# Tuning a nanobody against a bacterial plasmid stabilization protein

Target, a bacterial plasmid stabilization protein: MNYWLHPGAQEDLREAAEFYREQGGTTLSRSLLAEFEHSVSLLLQYPGLGAIWRYGKRRLVMRRFRHALIYVVMGDQIRILAVAHHSRRPGYWRGRR

Starting binder, a nanobody (VHH): QVQLQESGGGLEQPGGSLRLSCATSGVILNVHGEGWYRQAPGKQRELVATFKFTFFPKYADFVEGRFTISRDNAKNTVYLQMNGLRPEDTAVYYCHAKLNPGGSYRQGDYWGQGTQVTVSS

The site spanned helices and neighboring strands of the target. On the helical side, the binder's CDR2 met a hydrophobic patch (L5, L13, L33 and F36) flanked by polar Q10, R14 and E37. On the strand side, CDR1 and CDR3 gathered around the target's W4.

Every structure and binding outcome here is a prediction, with no experimental measurement behind it. Numbering is sequential along each chain, not an antibody scheme. Each trial mutated the parent, meaning the best design so far, and only improvements were carried forward.

## Trial 1: F55I/N100R

Introducing F55I/N100R into the binder decreased its predicted affinity. In the parent, F55 in CDR2 lay against the target's R14 and A17, and N100 in CDR3 against its W4. The variant had no reliable pose, so I can't tell whether the lost ring or the long, charged arginine mattered more.

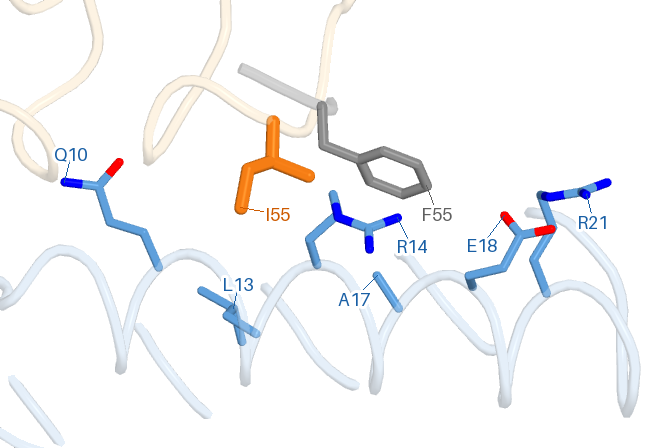
F55I near the target's R14 and A17, with the old side chain gray, the new one orange and target residues blue. Each close-up shows one of several predicted models, with close polar atoms joined by dashes; the text follows the consensus of the predictions, so the two can differ.

## Trial 2: L29R/F55L

L29R/F55L probably impaired binding, going by the prediction. L29 in CDR1 had given the target's W4 a hydrophobic partner. Arginine put a charge there, while leucine removed the flat ring at binder position 55. The model could not place the variant with confidence.

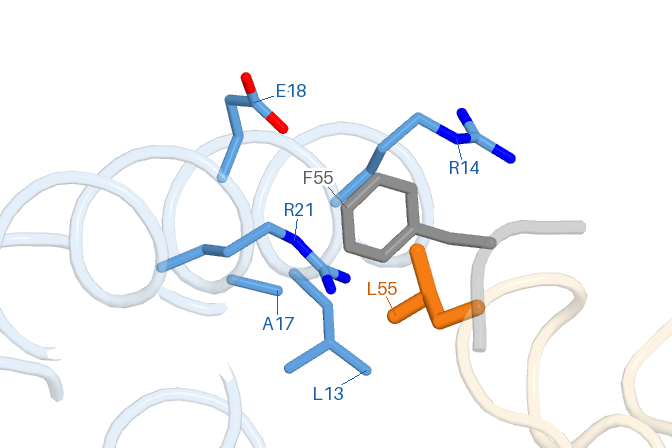
F55L beside the target's L13, R14 and A17.

## Trial 3: N30S/F55I/K98N

Against the parent, N30S/F55I/K98N lost on predicted affinity. N30 in CDR1 had hydrogen-bonded to the backbone of target L5, which serine could also do in principle. K98 in CDR3 had no steady contact to lose. With the new pose uncertain, contacts didn't explain the result.

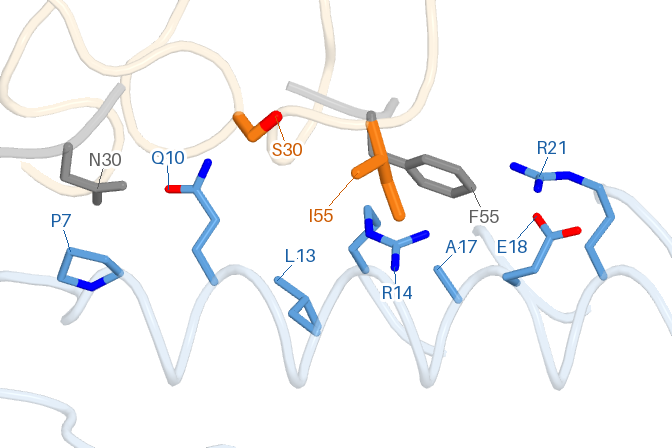
F55I and N30S, overlaid on the parent's pose, near target P7, Q10 and R14.

## Trial 4: H32Q/K52Y/Y105D

The H32Q/K52Y/Y105D variant's modelled grip was looser than before. Tyrosine could not reproduce the salt bridge from K52 in CDR2 to target E37. The mutations also removed the rings of H32 (CDR1), which had touched target L5, and Y105 (CDR3), which had touched target W4 and R79. No dependable pose emerged to separate these effects.

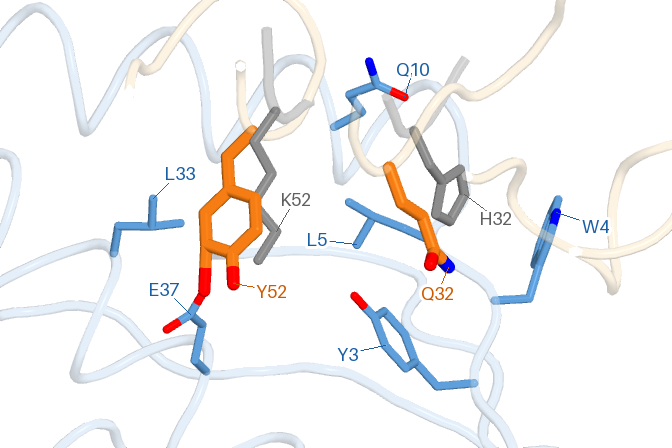
H32Q and K52Y with the target's W4, L5 and E37.

## Trial 5: H32I/N100W/Y105E

Introducing H32I/N100W/Y105E lowered the computed affinity and left the binding mode unresolved. All three binder positions had rested on the target's W4 or L5. Adding hydrophobic bulk at 32 and 100 while making 105 acidic may have disturbed that fit.

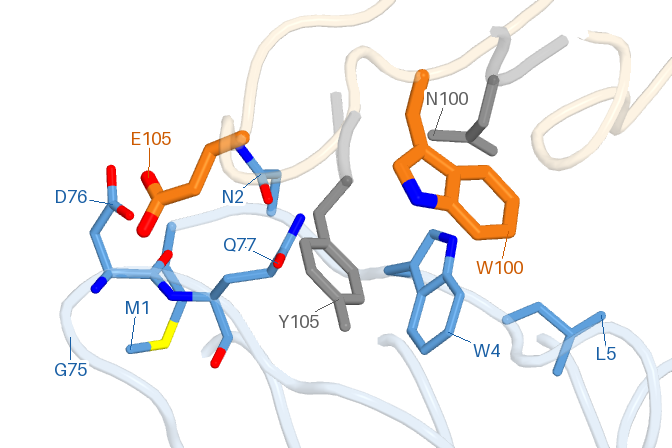
N100W and Y105E, overlaid on the parent's pose, near target N2, W4 and D76.

## Trial 6: N30D/F53L

N30D/F53L was predicted to impair binding, and gave no trustworthy pose. F53 in CDR2 had sat among target L5, Q10, L13, L33 and F36, a space leucine might underfill. At binder position 30, aspartate lacked the amide hydrogens that asparagine can donate to a backbone carbonyl.

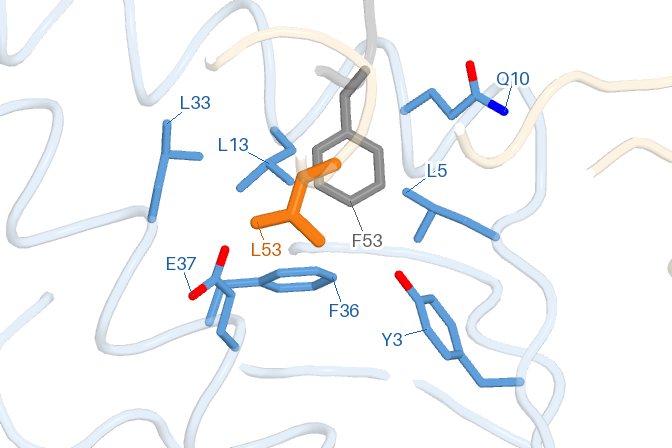
F53L among the target's L5, L13, L33 and F36.

## Trial 7: N30W/Y105D

N30W/Y105D lost to the parent on modelled affinity. A bulky indole replaced the small side chain bonded to target L5's backbone, and a short acid replaced the ring against target W4 and R79. Either could have hurt, but the placement was too uncertain to say.

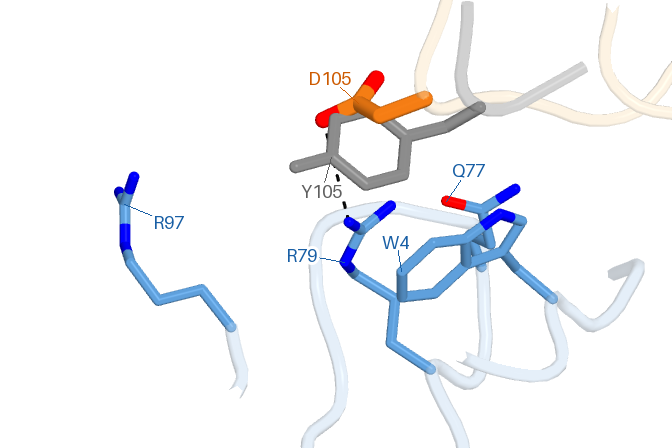
Y105D near the target's W4, Q77 and R79.

## Trial 8: F56S/Y105Q

The predicted grip of F56S/Y105Q was looser than the parent's. F56 in CDR2 had covered target L33, something small, polar serine is poorly suited to. Y105 lost its ring as well, and no convincing complex emerged.

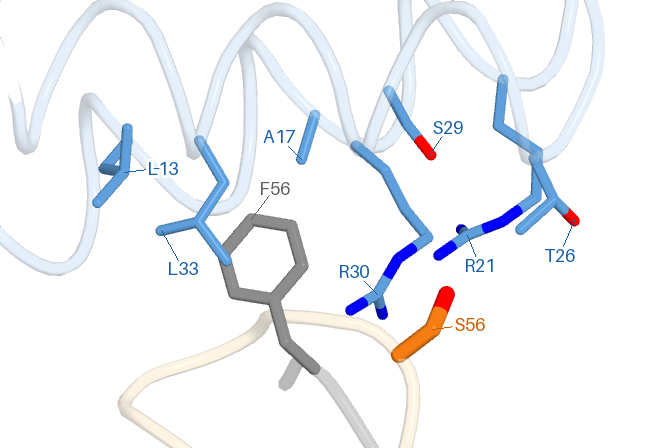
F56S, overlaid on the parent's pose, near target L13, R30 and L33.

## Trial 9: F53Y/F56A/R106F

Introducing F53Y/F56A/R106F decreased the expected affinity. It added a hydroxyl to the binder's ring at 53, cut back the side chain covering target L33, and removed the charge that paired R106 in CDR3 with target D76. Without a credible pose, none could be singled out.

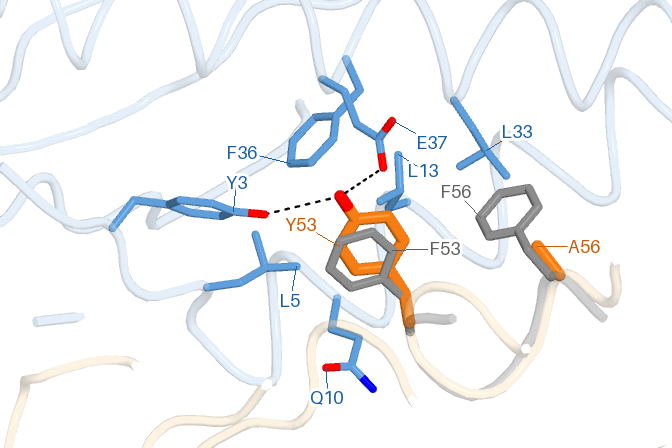
F53Y and F56A with the target's L13, L33 and E37.

## Trial 10: F56L/Y105N/Q107I

F56L/Y105N/Q107I made little difference to predicted binding, so the parent stayed. L56 kept the contact with target L33 and added R30, suggesting that a sizeable aliphatic side chain could serve there. N105 traded the tyrosine's contacts with target W4, Q77 and R79 for packing on N2 and a hydrogen bond to D76. In CDR3, Q107 had only grazed target Y3, and isoleucine found no steady partner.

Elsewhere, the binder's P57 backbone gained a bond to target R30, while H32 and F53 slipped off target L5. Gains and losses apparently balanced.

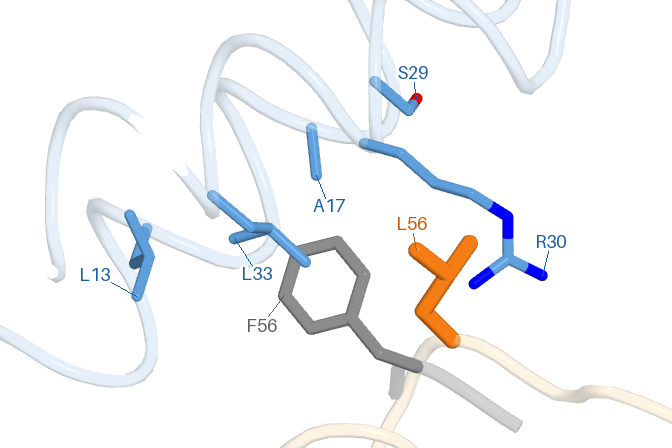
F56L beside the target's R30 and L33.

## Trial 11: F53L/F55R

Against the parent, F53L/F55R lost on computed affinity, with no well-defined pose. Leucine again shrank the side chain in the hydrophobic patch, and arginine put a positive charge where F55 had met the target's R14. Poor filling and repulsion were both plausible causes.

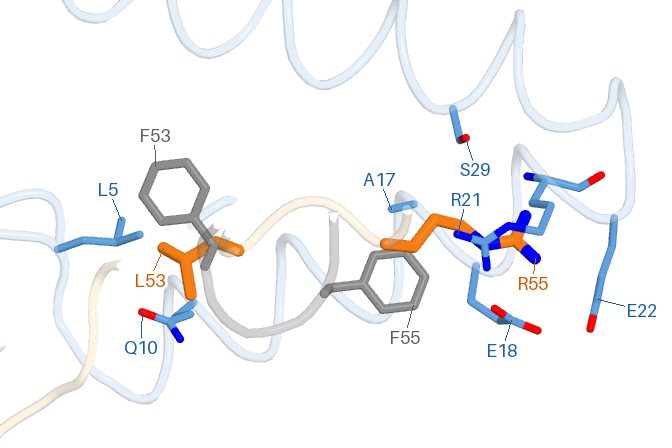
F53L and F55R, overlaid on the parent's pose, with target L5, Q10 and A17.

## Trial 12: N30S/F53Y/F55I

The N30S/F53Y/F55I variant's predicted grip was far tighter than before, and it became the parent. Y53 still packed on target L5, L13, L33 and F36, and now also hydrogen-bonded to Y3 and E37. Tyrosine seemed to suit a greasy pocket with polar partners at its rim. I55 lay on target L13 and R14 rather than R14 and A17, while S30 kept the bond to target L5's backbone and packed against that residue too.

Each mutation had already appeared in a losing variant, N30S/F55I with K98N and F53Y with F56A/R106F. Either those companions were harmful or these three needed one another, so the credit belonged to the set.

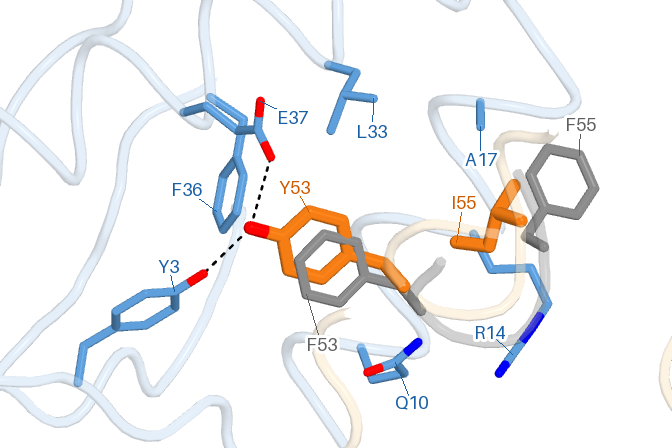
F53Y and F55I with the target's Y3, R14, L33 and E37.

## Trial 13: V31T/H32N/Q107Y

Introducing V31T/H32N/Q107Y sharply decreased the predicted affinity, and the pose became unreliable. V31 in CDR1 had only brushed target Q10, but in this parent H32 hydrogen-bonded to target Y3 and packed on Y3 and W4. Asparagine offered no ring for that packing. Q107 had also been engaged, touching target N2 and bonding to the backbone of Y3.

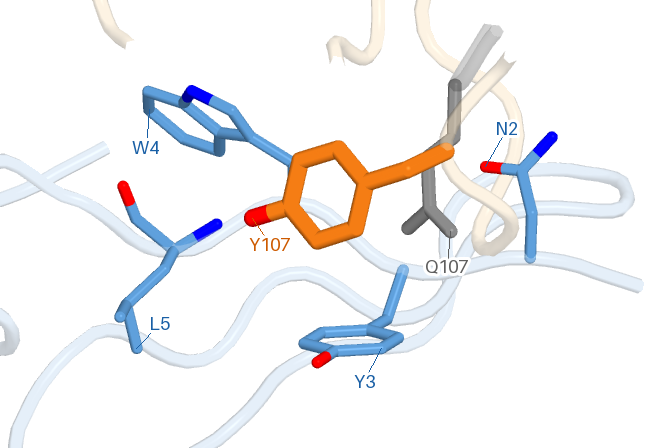
Q107Y, overlaid on the parent's pose, near target N2, Y3 and W4.

## Trial 14: K58D/Q107Y

K58D/Q107Y improved predicted binding and was carried forward. K58 in CDR2 had sat just within reach of the target's R30, a like charge, whereas D58 formed a salt bridge with it. Y107 kept the contact with target N2 but lost the bond to Y3's backbone. The binder's T54 also gained a hydrogen bond to target R14.

The charge reversal was the clearest explanation, though it wasn't tested alone. Since Q107Y was tolerated here, the previous loss more likely involved V31T or H32N.

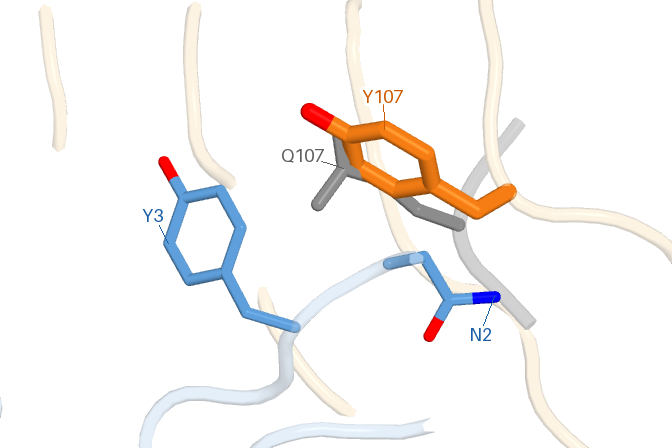
Q107Y beside the target's N2 and Y3.

## Trial 15: L29W/L99I

Against the parent, L29W/L99I won on predicted affinity and replaced it. L29 had packed on target W4 and bonded to it through the backbone. W29 lost that bond, but its broad indole spanned both W4 and P7. The binder's S30 also reached target P7, and Y105 regained W4.

Position 99 in CDR3 had no steady contact as either residue. That pointed to the tryptophan, although I99 might have helped by shaping the loop.

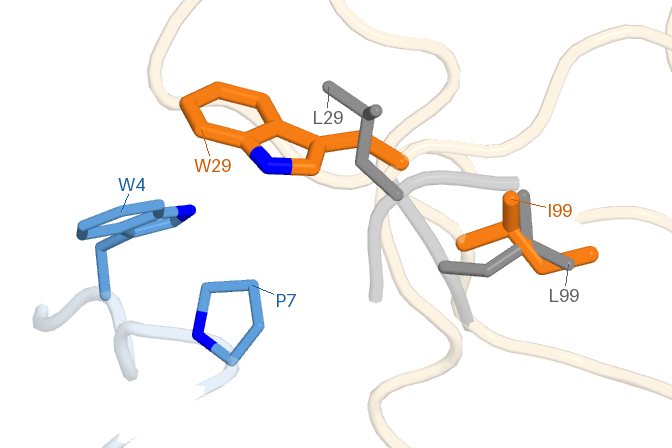
L29W and L99I, with the old binder overlaid on the new pose, and target W4 and P7.

## Trial 16: W29P/G33T

The modelled grip of W29P/G33T was looser than before, so the parent stayed. Proline gave up target W4 and only grazed P7, while position 33 in CDR1 had no steady contact as glycine or threonine. The binder's S30 lost target P7, and T54 lost its bond to target Q10. Removing the indole was a likely cause, but both mutations could also have constrained the CDR1 backbone.

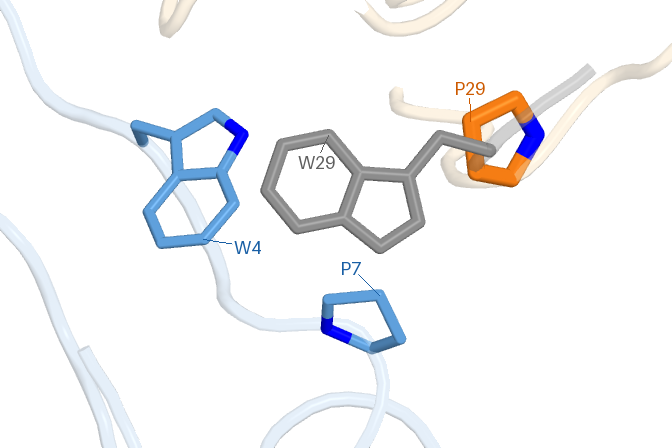
W29P beside the target's W4 and P7.

## What this target wants from a binder

The best design came from trial 15. It carried L29W/N30S/F53Y/F55I/K58D/L99I/Y107 in place of Q107, had a confidently modelled interface, and was predicted to bind far better than the start.

Final binder: QVQLQESGGGLEQPGGSLRLSCATSGVIWSVHGEGWYRQAPGKQRELVATFKYTIFPDYADFVEGRFTISRDNAKNTVYLQMNGLRPEDTAVYYCHAKINPGGSYRYGDYWGQGTQVTVSS

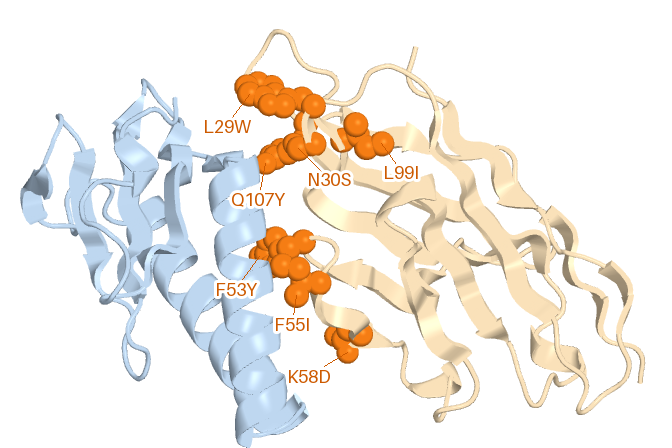
The final complex, with the target pale blue, the binder pale orange and side chains that differ from the start as orange spheres.

On the helical side, the predictions favored a tyrosine at binder position 53, filling the target's L5/L13/L33/F36 pocket and bonding to Y3 and E37. Around it, they favored lysine at 52 for target E37, threonine at 54 for Q10 and R14, isoleucine at 55 against L13 and R14, and a large hydrophobe at 56 over L33. Aspartate at 58 was favored near target R30, though that salt bridge was not a steady contact in the final model.

On the strand side, they favored aromatics around target W4, supplied by the binder's W29, Y105 and Y107. Small S30 fitted beside target P7, and H32 bonded to target Y3.

The binder changes to avoid were leucine at 53, very small residues at 56, acids at 105, arginine at 29 or 55, proline at 29, and replacing H32 or K52. All were tried alongside other mutations, so these are cautions drawn from predicted losses rather than isolated effects.